# Nanobody variants against a Kordia recombinase

The target was a recombinase from Kordia.

Target sequence: MITKKQHEKLKSILGYHYANDVLKILKTRGITNRKGTAYGKSMIRNVYNGLNENKKIEAAIFDLCAQKLKEKEEETNRRNKMLGIESNTDTLNQNN

Starting nanobody, numbered sequentially along the chain: QVQLQESGGGLVQAGGSLRLSCAASGRISSFGTMGWYRQAPGKEREFVATISLFFPDNYADSVKGRFTISRDNAKNTVYLQMNSLKPEDTAVYYCAAAYSFGPGGGPLPPGKYDYWGQGTQVTVSS

Here is the predicted structure of the unmutated complex.
């Protein structure tokens, strides 16, 4: 079950507009409810908020989080490169 | 592109201690999983420890109780404190980072890590 601390961090990354993306991931993986149909958004929100436990939905939420973290890093690098700002590697070089 | 640089390796007597550091050029709080792996000559790369954004630390059975992984987000650095070192701990130690998560915060397959360091040699003499 997603804990309160995990939810606070997830919220800082995914915000409030995550349900459709989670559903896309579940659909791609062929994951359904017990009736063999897609989960509703209310179930996705309940799992995200730590109100219900579902290991397959939780895995999809964490994978979406990973996707967003990677996209944010890539966007930062593109923006810095476009503007002539040194990449994140400059911080490591300065610390050496 | 994030770079990882290990340091703190060296030669130490059996029973001794070393602290490895893995400095990242990016924010380590952006990685779901960071970890330490080691590779002795002629052997496959072996899981040592992971630290996760959301899950508990994980350790290989061979190092539990002797090694401790930790992080300092302000310094963008992950540490491996190695105590009670044995000759069997002799290896090149690699830092790895991934945006993704392993089961229960455990290790990912090596090909799923987004970044690897170049490694630091640890040699434990008897």
């Amino acid at each position: 079950m997603i804990t309160k601390k995990q939810h606070e961090k997830l919220k800082s990354i995914l915000g409030y507009h995550y349900a459709n993306d989670v559903l896309k991931i579940l659909k791609t993986r062929g994951i359904t409810n017990r009736k063999g149909t897609a989960y509703g958004k209310s179930m996705i929100r309940n799992v995200y908020n730590g109100l219900n436990e579902n290991k397959k939905i939780e895995a999809a939420i964490f994978d979406l989080c990973a996707q967003k973290l990677k996209e944010k890093e890539e966007e930062t690098n593109r923006r810095n490169k476009m503007l002539g700002i040194e990449s994140n590697t400059d911080t490591l070089n300065q610390n050496n | 592109q994030v770079q990882l640089q290990e340091s703190g390796g060296g030669l130490v007597q059996a029973g001794g201690s070393l602290r490895l550091s893995c400095a990242a050029s990016g924010r380590i709080s952006s990685f779901g999983t960071m970890g330490w792996y080691r590779q002795a000559p002629g052997k496959e790369r072996e899981f040592v420890a992971t630290i996760s954004l959301f899950f508990p630390d994980n350790y290989a059975d061979s190092v539990k109780g002797r090694f401790t992984i930790s992080r300092d987000n302000a310094k963008n650095t992950v540490y491996l404190q190695m105590n009670s070192l044995k000759p069997e701990d002799t290896a090149v130690y690699y830092c790895a980072a991934a945006y993704s998560f392993g089961p229960g915060g455990g290790p990912l397959p090596p090909g799923k890590y987004d970044y690897w360091g170049q490694g630091t040699q640890v040699t434990v003499s008897s």

All structures and effects on binding were computed, and none was tested in the lab.

## S30N

The binder's Ser30, in CDR1, only grazed the target's Leu69. Replacing it with asparagine was predicted to improve binding, and this variant became the running best.

Asn30 rested against Leu69 and formed a hydrogen bond with the target's Glu73, while the binder's framework Ser25 gained a contact with the target's Asn88. The longer amide side chain probably reached a polar partner that serine could not.

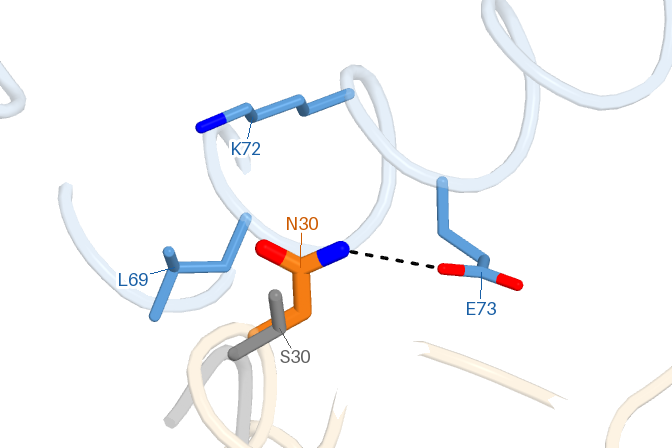
S30N, with the old side chain in gray, the new one in orange, and target residues Leu69, Lys72 and Glu73 in blue. These views use one predicted model apiece and draw its polar contacts as dashes; some don't hold up in repeat predictions, and the text doesn't count them.

## S100I

In the binder's CDR3, Ser100 made marginal contact with the target's Ala66. Computed binding went down sharply with isoleucine there, so serine stayed.

The variant could not be placed reliably on the target, leaving no new contacts to inspect. A branched side chain may have been too bulky so close to the target helix.

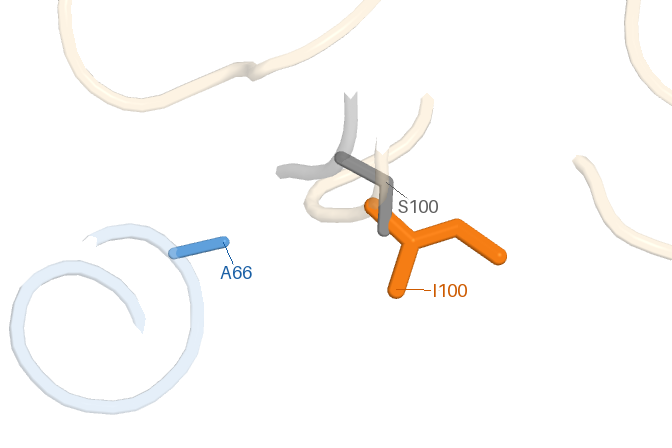
S100I beside the target's Ala66.

## F54L and Y99M

The binder's Phe54, in CDR2, lay against the target's Gln6, Lys9, Leu10, Phe62 and Cys65, with a backbone hydrogen bond to Gln6. Tyr99, in CDR3, contacted the target's Ala66, Leu69 and Lys70. Changing them to leucine and methionine, respectively, was predicted to impair binding severely, and the pair was dropped.

No dependable model of the complex emerged. Both replacements were hydrophobic but gave up an aromatic ring, so lost packing surface was a plausible cause, though either mutation could have been responsible.

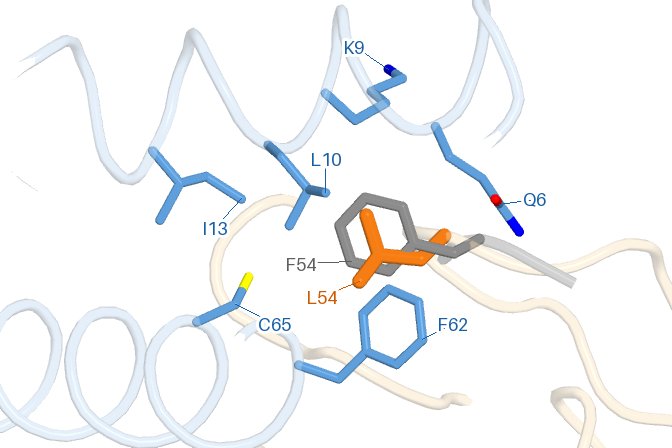
F54L among target residues Gln6, Lys9, Leu10, Ile13, Phe62 and Cys65.

## L53F and S100Q

Leu53, in the binder's CDR2, lightly brushed the target's Lys9 and Leu69, as the binder's Ser100 did the target's Ala66. With phenylalanine at 53 and glutamine at 100, computed binding fell steeply, and the running best was unchanged.

The binding orientation was uncertain. Together with S100I, this suggested little room at position 100, although the effect of L53F could not be separated out.

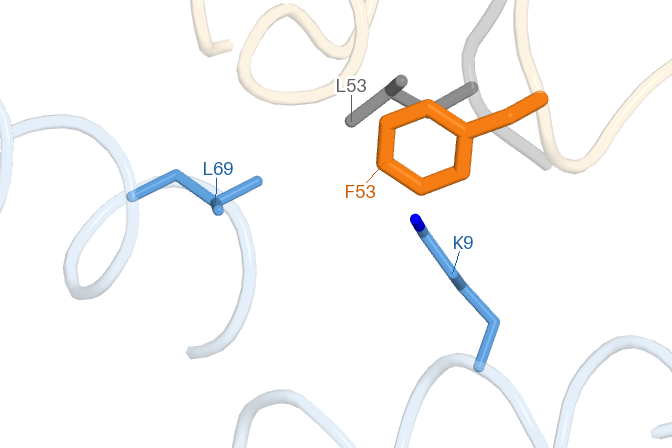
L53F near the target's Lys9 and Leu69.

## G32F and F54S

This variant put phenylalanine in place of CDR1's Gly32, which scarcely reached the target's Leu69, and serine in place of the binder's Phe54, which covered the target patch around Leu10 and Phe62. The pair was predicted to impair binding greatly and was not kept.

There was no trustworthy bound structure. A ring at 32 might have crowded the interface, while a small polar residue at 54 might have left hydrophobic surface uncovered.

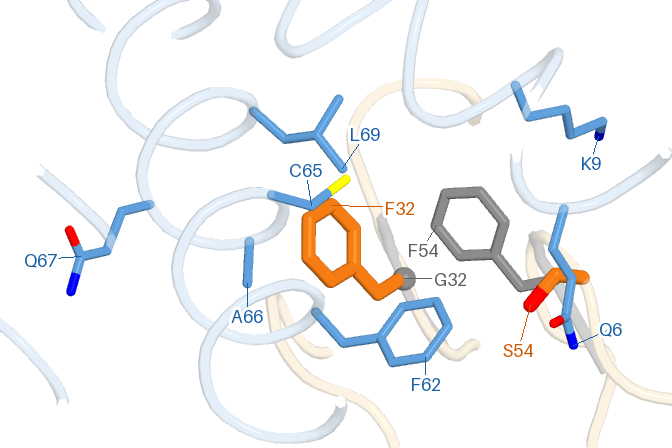
G32F and F54S laid onto the earlier design's pose, with target residues including Gln6, Lys9, Phe62 and Leu69.

## F54Q and F55M

The binder's neighboring Phe54 and Phe55 both leaned on the target's Phe62, with Phe54 also reaching the helix carrying Gln6, Lys9 and Leu10. Computed binding dropped far below the running best when they became glutamine and methionine, so both phenylalanines stayed.

Modeling gave no convincing arrangement of the two proteins. Making position 54 polar while removing the adjacent ring probably weakened the hydrophobic contact around Phe62.

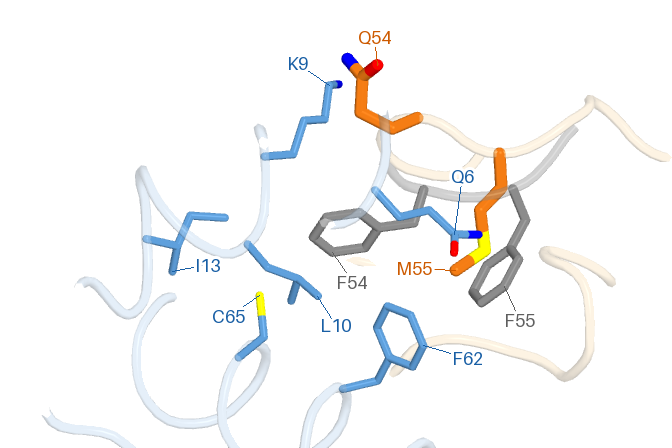
F54Q and F55M laid onto the earlier design's pose, with target residues including Lys9, Leu10, Phe62 and Cys65.

## F54S and Y99F

Here the binder's Phe54, on the target's Leu10 and Phe62 patch, became serine. Its Tyr99, against the target's Ala66, Leu69 and Lys70, lost its hydroxyl to become phenylalanine. The prediction was a large impairment of binding, and neither mutation was retained.

Again the contacts could not be read reliably. Serine at 54 was the more drastic chemical change and the likelier cause, but Y99F was not tested alone.

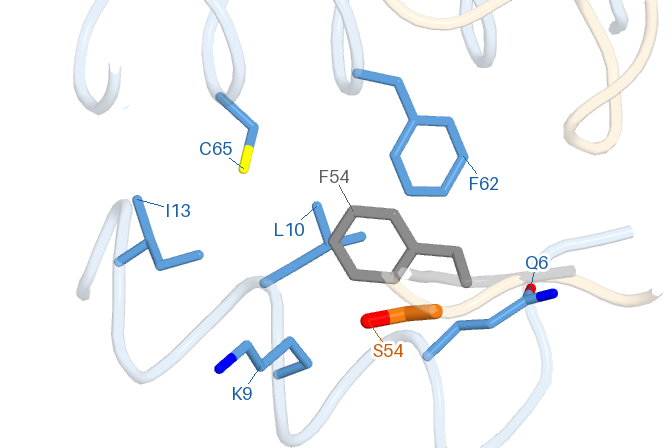
F54S with the target's Gln6, Lys9, Leu10, Ile13, Phe62 and Cys65.

## F54L and Y99W

Leucine replaced the binder's Phe54 at the target's Leu10 and Phe62 patch, and tryptophan replaced its Tyr99 beside the target's Ala66, Leu69 and Lys70. Computed binding went up, and both mutations joined S30N in the running best.

Leu54 kept the backbone hydrogen bond to the target's Gln6 and still contacted Lys9, Leu10 and Phe62. Trp99 lay across the target's Leu69, Lys70 and Glu73. Elsewhere, the binder's Phe101 picked up the target's Cys65, and the binder's Val2 lost contact with Glu73.

This variant differed from the F54L and Y99M pair only at position 99, so tryptophan was strongly favored over methionine. Its broad ring probably covered Leu69 and the aliphatic stems of Lys70 and Glu73 better. Leucine was acceptable at 54, but whether it helped remained unknown.

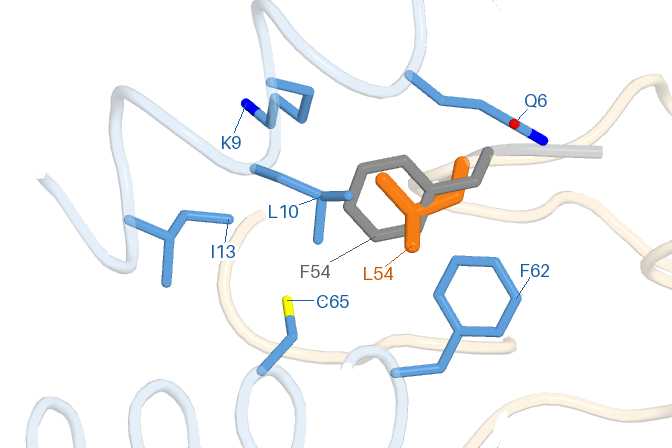
F54L surrounded by the target's Gln6, Lys9, Leu10, Ile13, Phe62 and Cys65.

## S29P and L53F

The binder's Ser29, in CDR1, had only a glancing contact with the target's Leu69, while its Leu53 now sat against the target's Lys9 and Leu69. Proline at 29 with phenylalanine at 53 was predicted to improve binding, and both were carried forward.

The binder shifted on the target. Pro29 met the target's Glu73, and Phe53 bridged the target's Lys9, Ile13, Cys65 and Leu69. The binder's Asn30 lost its hydrogen bond to Glu73, but its Arg27 formed a salt bridge there, and its Phe101 gained the target's Ala66.

The larger ring may have filled space between the helices, and proline may have stiffened CDR1, though neither was tested alone. The result also made S100Q the stronger suspect in the earlier L53F pair.

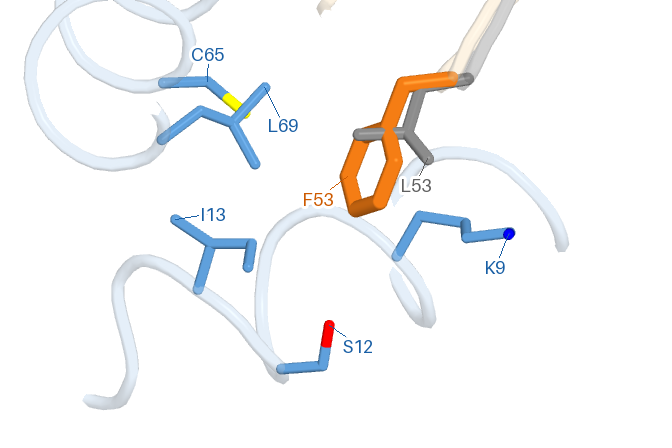
L53F with target residues Lys9, Ser12, Ile13, Cys65 and Leu69.

## F101W

Phe101, in the binder's CDR3, contacted the target's Phe62, Cys65 and Ala66. Enlarging it to tryptophan sent computed binding down, so phenylalanine stayed.

Trp101 touched the same residues, so the contacts did not explain the loss. The bigger ring may simply have fitted less comfortably.

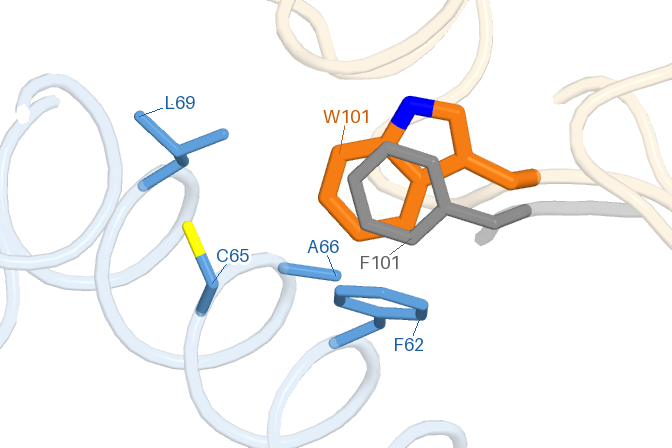
F101W beside the target's Phe62, Cys65, Ala66 and Leu69.

## G32Y

The binder's Gly32, just within reach of the target's Leu69, became tyrosine. This mutation alone was predicted to impair binding severely and was discarded.

No reliable placement was found. As with the pair containing G32F, the loop may have lacked room for a ring, or needed a backbone shape that glycine adopts more easily.

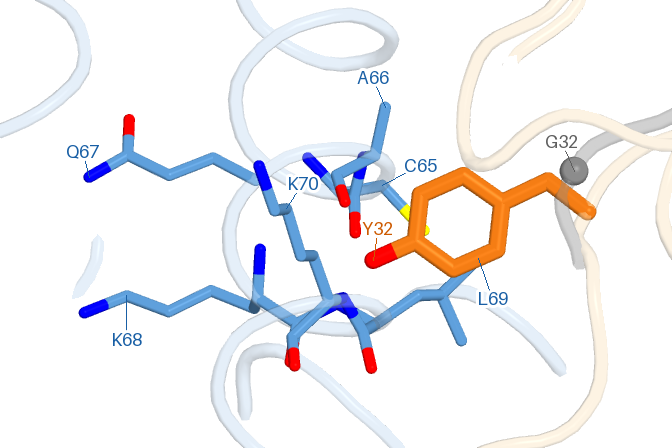
G32Y laid onto the earlier design's pose, alongside target residues Cys65 through Lys70.

## R27L and F53T

The binder's Arg27 formed the salt bridge with the target's Glu73, and its Phe53 spanned the target's Lys9, Ile13, Cys65 and Leu69. With leucine and threonine in their places, computed binding went down a long way, and the running best stood.

The modeled complex was too uncertain to interpret. Losing the charge pair, the ring between the helices, or both could have accounted for the drop.

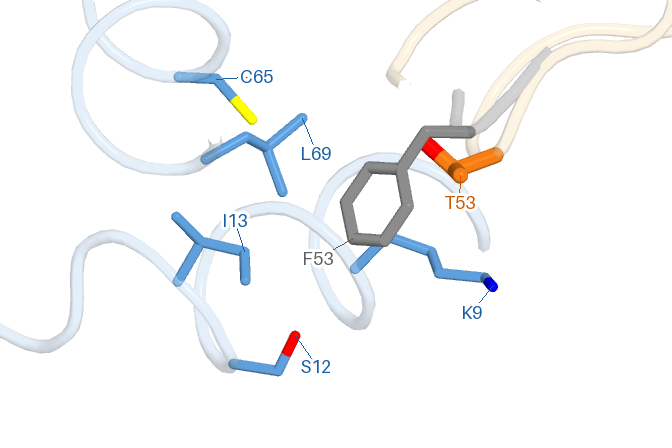
F53T laid onto the earlier design's pose, with the target's Lys9, Ser12, Ile13, Cys65 and Leu69.

## W99Y

This variant returned the binder's Trp99, which lay over the target's Leu69, Lys70 and Glu73, to tyrosine. The reversal was predicted to impair binding greatly, so tryptophan was kept.

Tyr99 reached the same target residues. The binder's Asn30 settled against Leu69, while its Phe53 lost Leu69 and gained a backbone hydrogen bond to the target's Lys9. These modest changes did not readily explain so large a loss, but the single mutation showed that tryptophan mattered, perhaps because it covered the same patch more fully.

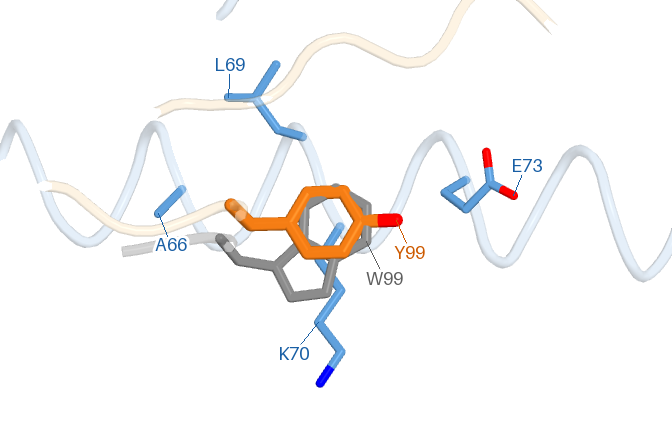
W99Y against the target's Ala66, Leu69, Lys70 and Glu73.

## N30S and F55M

In the running best, the binder's Asn30 only skimmed the target's Leu69, and its Phe55 rested on the target's Phe62. Computed binding fell heavily with serine at 30 and methionine at 55, and neither was adopted.

Both new residues kept those contacts, while the binder's Phe53 again traded Leu69 for a backbone hydrogen bond to the target's Lys9. The contacts left the size of the loss unexplained. Methionine may have been a poor substitute for ring-to-ring packing, or Asn30 may have supported the shape of CDR1.

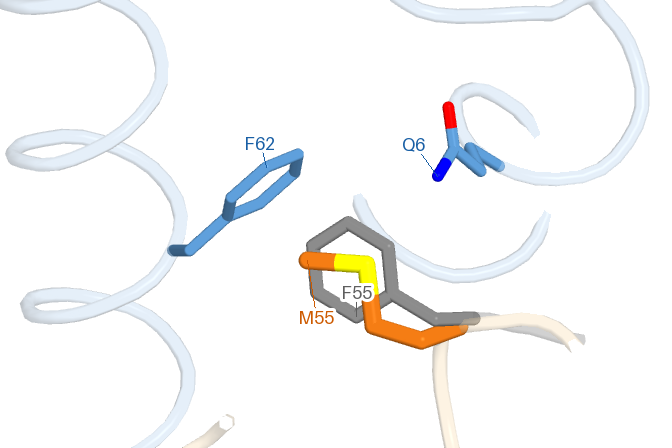
F55M near the target's Gln6 and Phe62, with the old binder laid onto the new pose.

## P29L

The binder's Pro29 sat against the target's Glu73. Leucine there was predicted to impair binding, and proline remained.

Leu29 still contacted Glu73, but the binder shifted position. That suggested proline contributed by restraining the loop backbone, which a more flexible hydrophobic residue could not do.

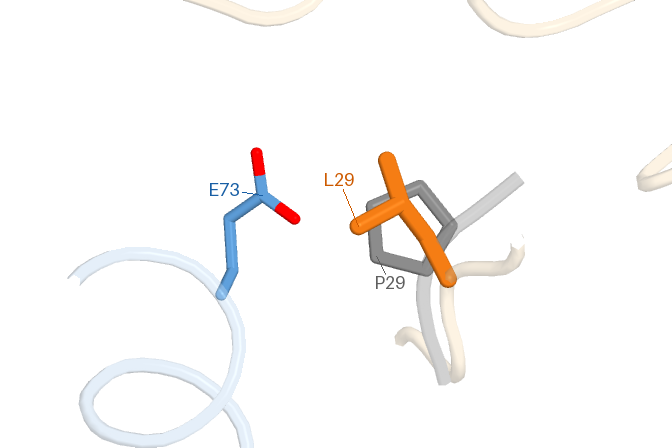
P29L beside the target's Glu73, with the old binder laid onto the new pose.

## N30F

Phenylalanine replaced the binder's Asn30, which made only faint contact with the target's Leu69. Computed binding went down sharply, and asparagine was retained.

The variant had no well-defined bound position. A large hydrophobic ring may have disturbed CDR1 or crowded the nearby target helix.

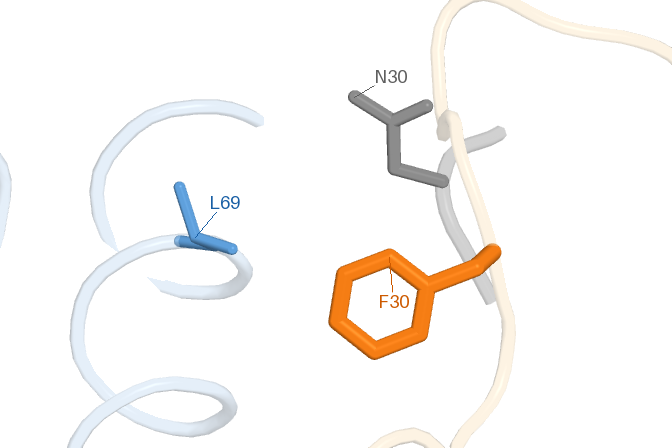
N30F near the target's Leu69.

## The best design and what the target favored

The best design came from the S29P and L53F variant and carried S29P, S30N, L53F, F54L and Y99W. Its computed binding was far above that of the starting nanobody, and its interface was modeled with confidence.

Final sequence: QVQLQESGGGLVQAGGSLRLSCAASGRIPNFGTMGWYRQAPGKEREFVATISFLFPDNYADSVKGRFTISRDNAKNTVYLQMNSLKPEDTAVYYCAAAWSFGPGGGPLPPGKYDYWGQGTQVTVSS

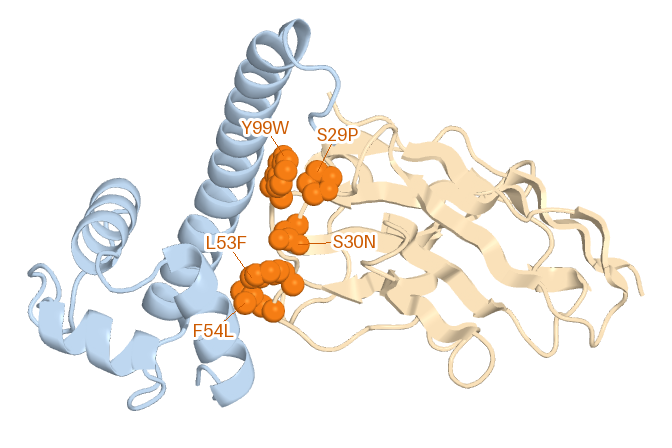
The whole final complex, with the target in pale blue, the binder in pale orange, and the side chains changed from the start as orange spheres.

The predictions favored a mostly hydrophobic binder surface laid across the target's helices. In CDR2, that meant Phe53 bridging the target's Lys9, Ile13, Cys65 and Leu69, a hydrophobic residue such as leucine at 54 against the target's Leu10 and Phe62, and probably an aromatic ring at 55, also on Phe62. In CDR3, tryptophan was preferred to tyrosine or methionine at 99, over the target's Leu69, Lys70 and Glu73. Phenylalanine was preferred to tryptophan at 101, against the target's Phe62, Cys65 and Ala66.

In CDR1, the favored arrangement paired Arg27 with the target's Glu73 and kept proline at 29 and asparagine at 30. The predictions argued against aromatic rings at binder positions 30 and 32 and larger side chains at 100, where light contact did not appear to mean spare room. They also disfavored polar residues at binder positions 53 and 54, although that evidence, like the case for Arg27 and Phe55, came only from paired mutations.